Substitutions in a minibinder against a PemK/MazF family toxin

The target is a type II toxin-antitoxin system PemK/MazF family toxin from Halobacteria.

Target sequence: MTNVSEPYRRGDVFWAPDPFREGTNPRLWLVLAGELLPFPDQEYICVALTTSDLPGNDEIGSAWLSGKHPDKTSYCSPWVLATIKDRTVVDPQGTVAPDFADRMAAKAIEYLES

Starting binder sequence: SEREEAVARLASKIYTVAYLSLGKGVTAEEILERFRGKIERIVLPEDRERVVEEIRRGLKKILEAYREYERRVAN

The predicted pose of the binder on its target:
Amino acid sequence: MTNVSEPYRRGDVFWAPDPFREGTNPRLWLVLAGELLPFPDQEYICVALTTSDLPGNDEIGSAWLSGKHPDKTSYCSPWVLATIKDRTVVDPQGTVAPDFADRMAAKAIEYLES
Amino acid sequence: SEREEAVARLASKIYTVAYLSLGKGVTAEEILERFRGKIERIVLPEDRERVVEEIRRGLKKILEAYREYERRVAN
Repeated sequence: MTNVSEPYRRGDVFWAPDPFREGTNPRLWLVLAGELLPFPDQEYICVALTTSDLPGNDEIGSAWLSGKHPDKTSYCSPWVLATIKDRTVVDPQGTVAPDFADRMAAKAIEYLES
Repeated sequence: SEREEAVARLASKIYTVAYLSLGKGVTAEEILERFRGKIERIVLPEDRERVVEEIRRGLKKILEAYREYERRVAN
């Protein structure tokens, strides 16, 4: 698709279906990696965003840099990882500060190592 | 088999850590050491050396691809 914007990068947030919950509405995903993945189509390693203030979730708060801010307070759940195909992305939402995205990546790594 | 599937899932997690760690100076050996306990629990002793070498090779390919990307962007 020659008119599609550049691939999403770490820190970008978009709407896409949850690949593990068939038939549910799209949810927000924070991109942690996408370039150099060895797939035939563009894909992204993402962690889920949620409105739930549960132990282990991190509030985004002032880390939102740009885009359409969600109406409700958003948290990141860094243990809810998924690989999202670019073609399933519904709409961009915005970007978060690089430091926040790096912290979420570090927590996702800790989860994968645990 | 379930064990073969468990080994494949473990390798996938290790590669995911590599992709999440790009640009941070992490080495293949550092990643493997962090997973040593899981490798010992999931991979049978007779398969361990072979599996570790396969994973190490994959990790080095991921990390080297990033170095090449970085050089290309610098030009």

All structures and outcomes here are computed predictions, and none has been measured.

The starting design is the first reference, and the first variant is L20D/K38D. Binder Leu20, in helix 1, packs against target Leu32 and Ile109 and makes a backbone hydrogen bond to Arg10. Binder Lys38, in helix 2, hydrogen-bonds to the backbone of target Leu112 and Ser114. The variant is far less likely to bind, by the model, which finds no reliable pose for it. Either substitution could be responsible, since one puts a charge on a hydrophobic patch and the other removes a hydrogen-bond donor.

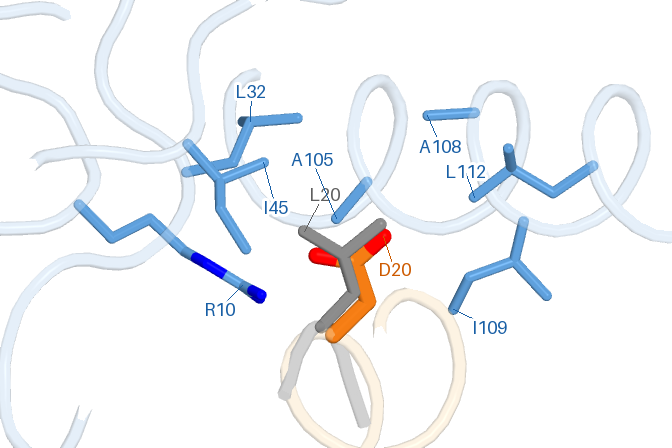
L20D laid onto the reference pose near target Arg10, Leu32 and Ile109, with the old side chain gray, the new one orange and target residues blue. In every panel, a dashed line is a polar contact in that particular model; the text goes by what most predictions agree on, which may be fewer bonds.

L20I/Y69F changes the same leucine along with binder Tyr69 in helix 3, which hydrogen-bonds to target Glu35 and packs against Leu36. The pair is predicted to weaken binding. Ile20 keeps the leucine's contacts and also reaches target Ile45 and Ala105, while Phe69, lacking a hydroxyl, only rests against Glu35. The lost hydrogen bond may matter, but so may the altered shape at position 20.

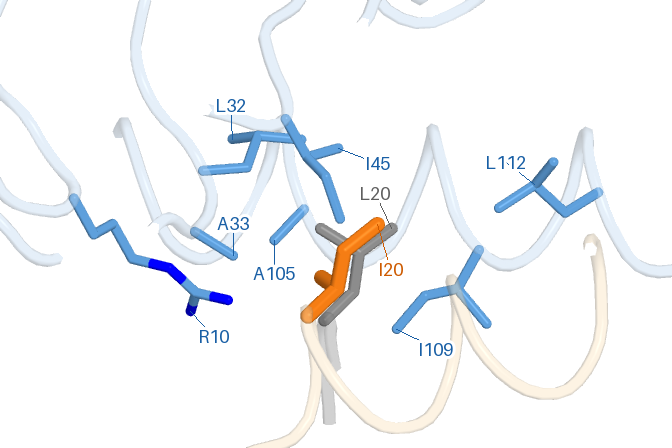
L20I with target Arg10, Leu32, Ile45, Ala105 and Ile109.

R34S shortens binder Arg34, a helix 2 residue that lies against target Glu113 and forms a salt bridge with it. This is predicted to impair binding severely. Ser34 still touches Glu113 and hydrogen-bonds to it, but elsewhere binder Tyr19 loses target Leu37 and binder Tyr69 loses Leu36. A short, neutral side chain seems a poor replacement for the charge pair, which may help seat the whole binder.

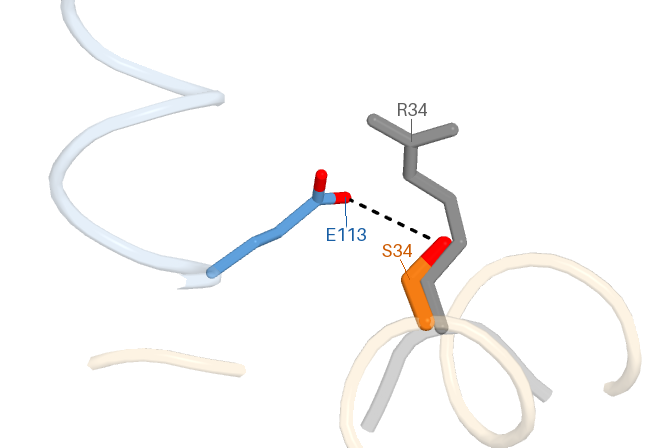
R34S beside target Glu113.

F35Y adds a hydroxyl to binder Phe35, whose ring sits against target Leu112 and Glu113. The substitution is predicted to destabilize the complex greatly, and no dependable pose emerges. The site probably suits a wholly nonpolar ring and accommodates the extra polar group badly.

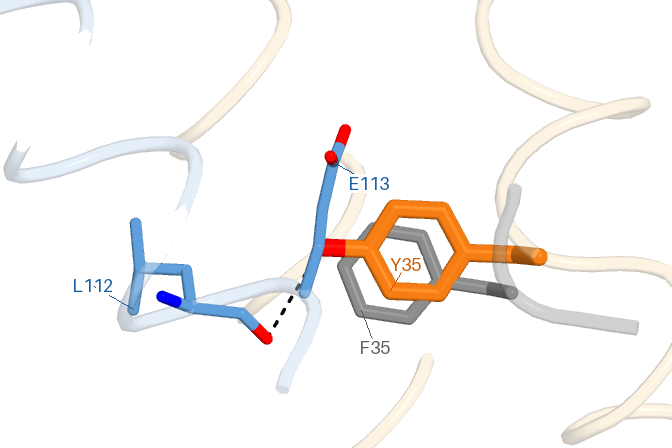
F35Y with target Leu112 and Glu113.

K61A replaces binder Lys61, in helix 3, which has no lasting contact with the target. The variant is more likely to bind, by the model, and becomes the reference. Ala61 makes no steady contact either, so contacts do not explain the gain. Alanine favors helices and may help the binder hold its shape.

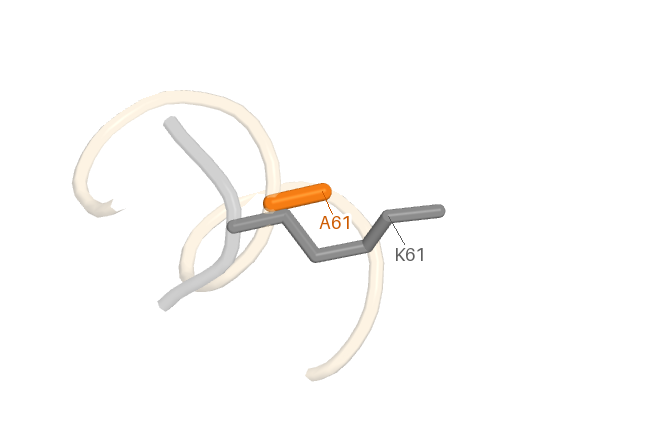
K61A, with no target residue close enough to be drawn.

On this new background, K13V/F35Y alters binder Lys13 in helix 1 and Phe35 in helix 2, both of which lean on target Leu112. Binding is predicted to weaken sharply, and the model cannot place the binder with confidence. F35Y was very damaging alone, so it could account for the result without any contribution from Val13.

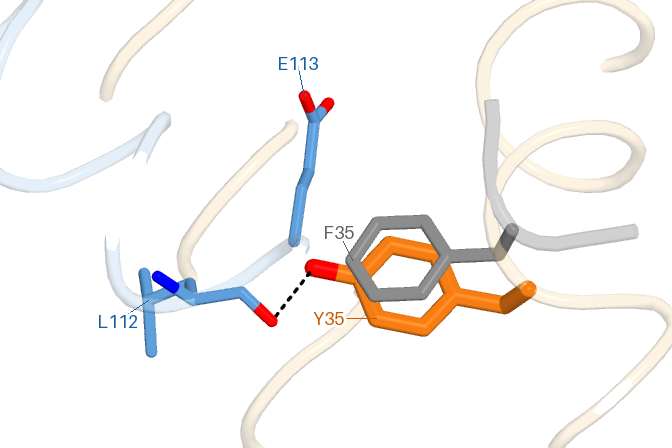
F35Y from the K13V/F35Y variant, beside target Leu112 and Glu113.

K13L/L20F puts leucine in place of the binder lysine that touches target Leu112, and phenylalanine in place of the leucine on target Leu32 and Ile109. This variant is much less likely to bind, by the model, and has no settled pose. Both new residues are hydrophobic, so that property alone appears insufficient. The ring may be too bulky at position 20, although an effect of Leu13 cannot be excluded.

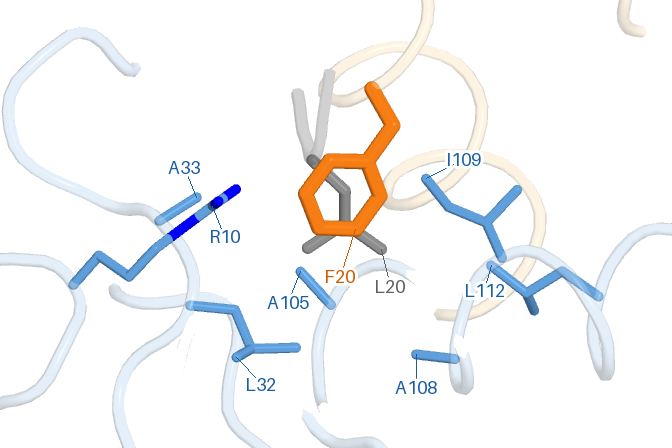
L20F among target Arg10, Leu32, Ala105, Ile109 and Leu112.

R34A/K38F changes the binder arginine paired with target Glu113 and the lysine bonded to the backbone of Leu112 and Ser114. Together they are predicted to destabilize the complex severely, leaving no trustworthy pose. Neither new side chain can form a salt bridge or hydrogen bond, which probably leaves the target's acidic C-terminal end without partners. Their separate effects are unknown.

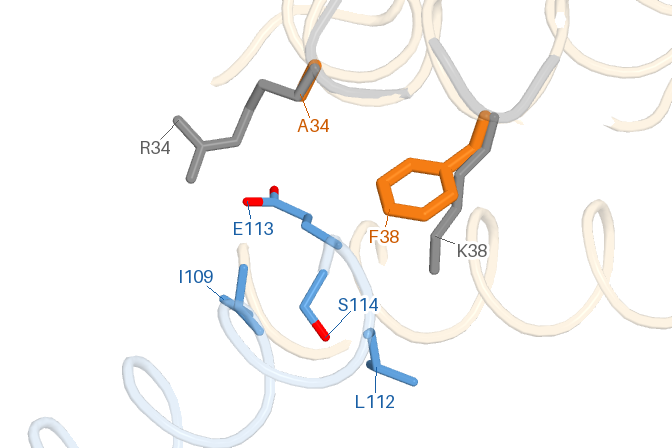
R34A/K38F laid onto the reference pose near target Ile109, Leu112, Glu113 and Ser114.

L20I now appears alone, exchanging the binder leucine on target Leu32 and Ile109 for its isomer. The model predicts that it strongly impairs binding. Ile20 again keeps these contacts and the backbone bond to Arg10, and adds Ile45 and Ala105, so the contacts do not account for the loss. Isoleucine branches closer to the backbone and may fit the helix or the patch less comfortably. Touching more of the target need not make a better design.

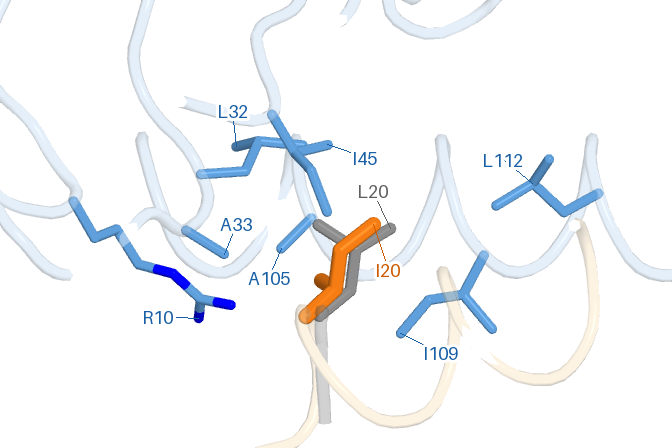
L20I as a single substitution, with target Leu32, Ile45, Ala105 and Ile109.

L20R brings a long, positive side chain to the same binder position, where leucine covers target Leu32 and Ile109 next to Arg10. It is predicted to weaken binding greatly, and no convincing pose is found. A charge on this hydrophobic patch, close to another arginine, is probably costly. With the other replacements here, it suggests that both leucine's shape and its nonpolar character matter.

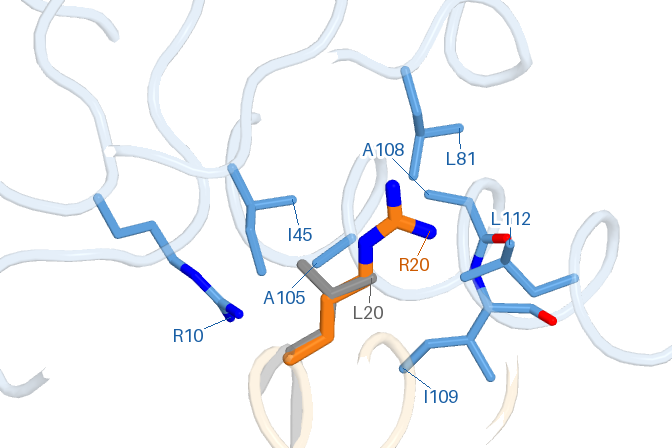
L20R laid onto the reference pose near target Arg10, Ile45, Ile109 and Leu112.

Y19I removes the ring of binder Tyr19, in helix 1, which in the reference packs against target Leu37 and Ile45. The variant is less likely to bind, by the model. Ile19 retains only Ile45, while binder Leu20 gains Ile45 and binder Tyr69 moves from target Leu36 to Leu37. The shorter, branched side chain may let the neighboring residues settle into a less favorable arrangement.

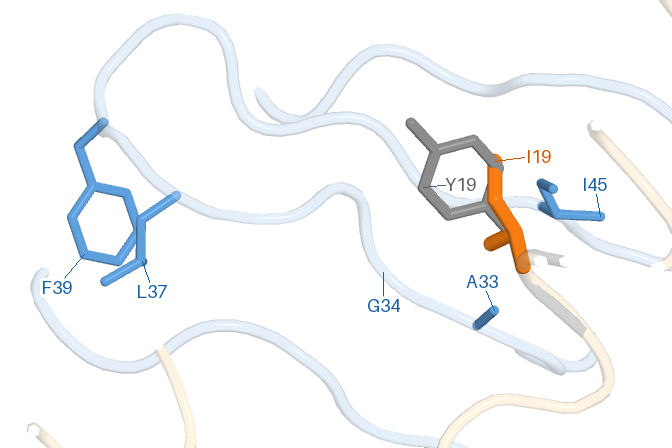
Y19I with target Ala33, Leu37, Phe39 and Ile45.

V17I/K38D enlarges binder Val17, which sits against target Ile109 and Leu112, and reverses the charge of the lysine bonded to the backbone of Leu112 and Ser114. The combination is predicted to impair binding heavily. Ile17 keeps the valine's partners, but Asp38 has no steady contact, and binder Phe35 loses Leu112. Aspartate cannot donate hydrogen bonds to backbone carbonyls and may be repelled by the target's acidic end. That makes it the likelier cause, though it is not tested alone.

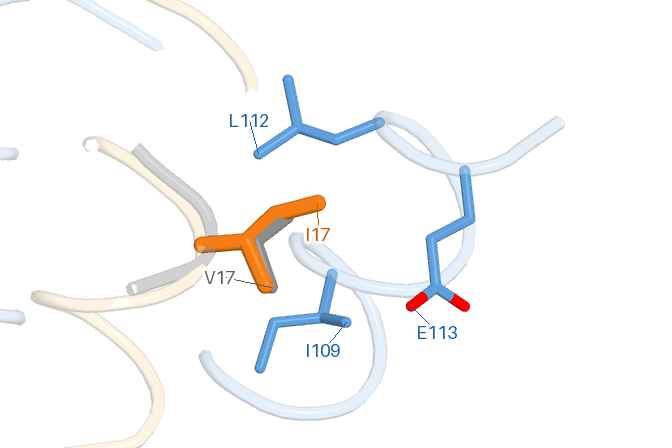
V17I beside target Ile109, Leu112 and Glu113.

Y19R returns to the binder tyrosine that lies on target Leu37 and Ile45. Predicted binding is essentially unchanged, and the reference stays. Like Ile19, Arg19 keeps only Ile45, so losing Leu37 cannot by itself explain the isoleucine result. A long, flexible side chain may fill in for tyrosine better than a short, branched one.

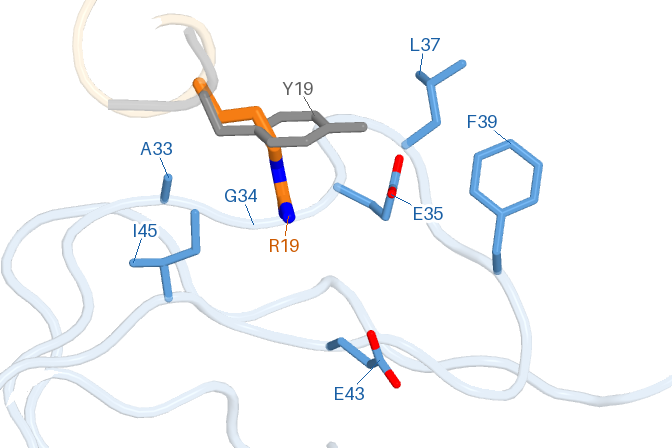
Y19R with target Glu35, Leu37, Glu43 and Ile45.

F35Y/K38H changes the binder ring on target Leu112 and Glu113 together with the lysine that bonds to the backbone of Leu112 and Ser114. The model predicts a strongly destabilized complex. Tyr35 stays on Glu113 and trades its packing on Leu112 for a hydrogen bond to that residue's backbone, while His38 only grazes Glu113 and Ser114. The new bond apparently does not make up for what is lost. Every variant with Tyr35 has fared badly, so the histidine's share is uncertain.

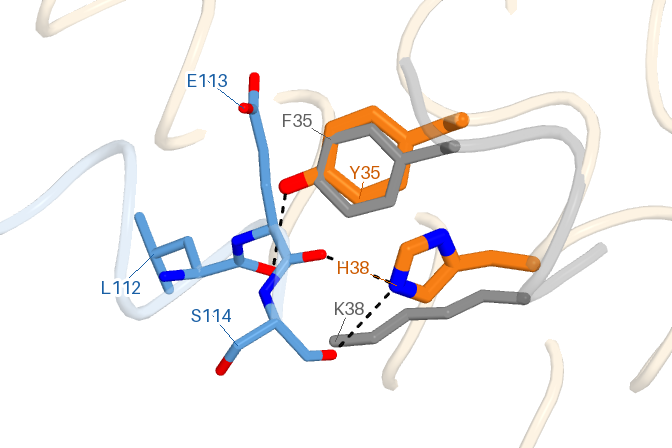
F35Y/K38H with target Leu112, Glu113 and Ser114.

Y15F/E70A alters binder Tyr15 in helix 1 and Glu70 in helix 3, neither of which touches the target consistently. The pair is predicted to improve binding, and this variant, which retains K61A, becomes the reference. The new residues also lack steady target contacts. Better packing or helix stability within the binder is a possible reason, but neither substitution can be credited individually.

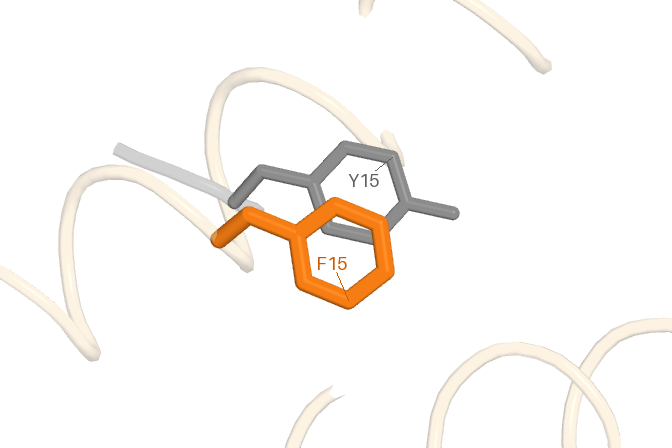
Y15F, with no target residue near enough to show.

E2A/K60E changes binder Glu2 at the start of helix 1 and Lys60 in helix 3, both without regular target contacts. The variant is about as likely to bind as the reference, by the model, and is not carried forward. Ala2 and Glu60 likewise stay clear of the target, so these positions may simply tolerate change.

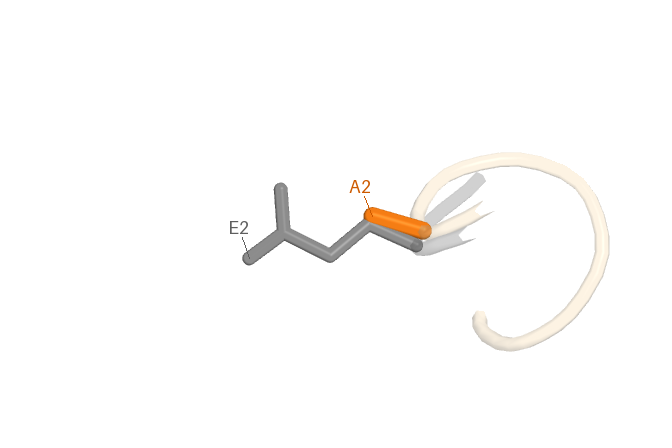
E2A, with no target residue within drawing range.

A65V/Y69N acts on helix 3, where binder Ala65 brushes target Leu36 and Tyr69 packs against Glu35 and Leu36 while hydrogen-bonding to Glu35. These substitutions are predicted to weaken binding. Val65 makes no steady contact, and Asn69 keeps Leu36 but loses Glu35. Asparagine may be too short to make the tyrosine's bond, and both new residues are poorer helix formers, so the cause remains open.

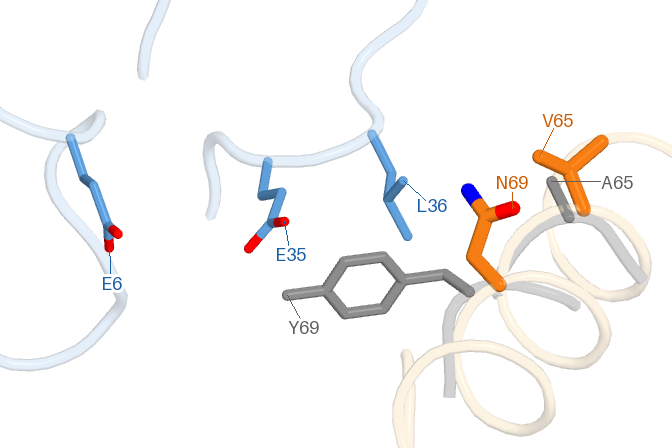
A65V/Y69N with target Glu6, Glu35 and Leu36.

V7I adds a methyl group to binder Val7, a helix 1 residue with no persistent target contact. The model predicts no appreciable effect on binding, and the reference is kept. Ile7 does not engage the target either, consistent with a conservative change away from the interface.

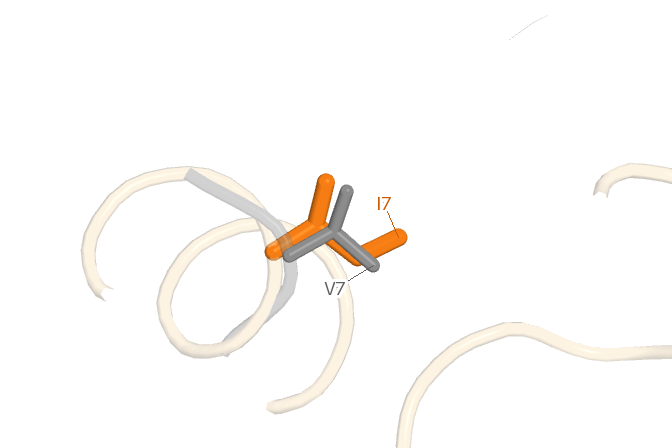
V7I, with no target residue close enough to appear.

The best design overall is Y15F/K61A/E70A. By the model it is far more likely to bind than the starting design, and its interface is predicted with confidence.

Final binder sequence: SEREEAVARLASKIFTVAYLSLGKGVTAEEILERFRGKIERIVLPEDRERVVEEIRRGLKAILEAYREYARRVAN

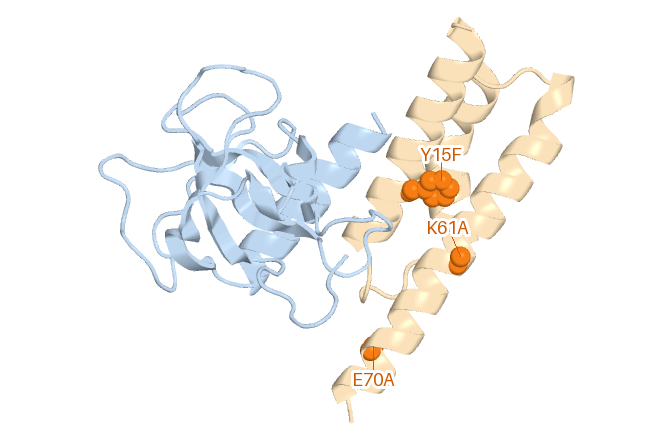
The whole final complex, with the target pale blue, the binder pale orange and the side chains that differ from the start as orange spheres.

The predictions favor a binder that covers the target's hydrophobic patch of Leu32, Ile45, Ile109 and Leu112 with closely fitting side chains. Binder Lys13, Thr16, Val17, Leu20 and Phe35 do this. Leucine at 20 and phenylalanine at 35 appear especially demanding, since even isoleucine at the former or tyrosine at the latter is predicted to be very damaging. Charge at position 20 is also best avoided.

Around that patch, the predictions favor long, positive side chains. Binder Arg34 pairs with target Glu113, and Lys38 bonds to the backbone of Leu112 and Ser114, although Lys38 is only ever changed alongside another residue. Binder Lys24 forms a salt bridge with target Asp102 despite lying near Arg10, but is untested. On the target's loop from Glu35 to Pro38, the design uses Tyr19, Tyr66 and Tyr69. Position 19 accepts arginine more readily than isoleucine, and position 69 seems to benefit from reaching Glu35 with a hydrogen bond, though no variant isolates this.

No variant that changes a contacting residue improves on its reference. The predictions therefore favor preserving those side chains and seeking gains at positions outside the interface, as with Ala61 and the pairing of Phe15 with Ala70.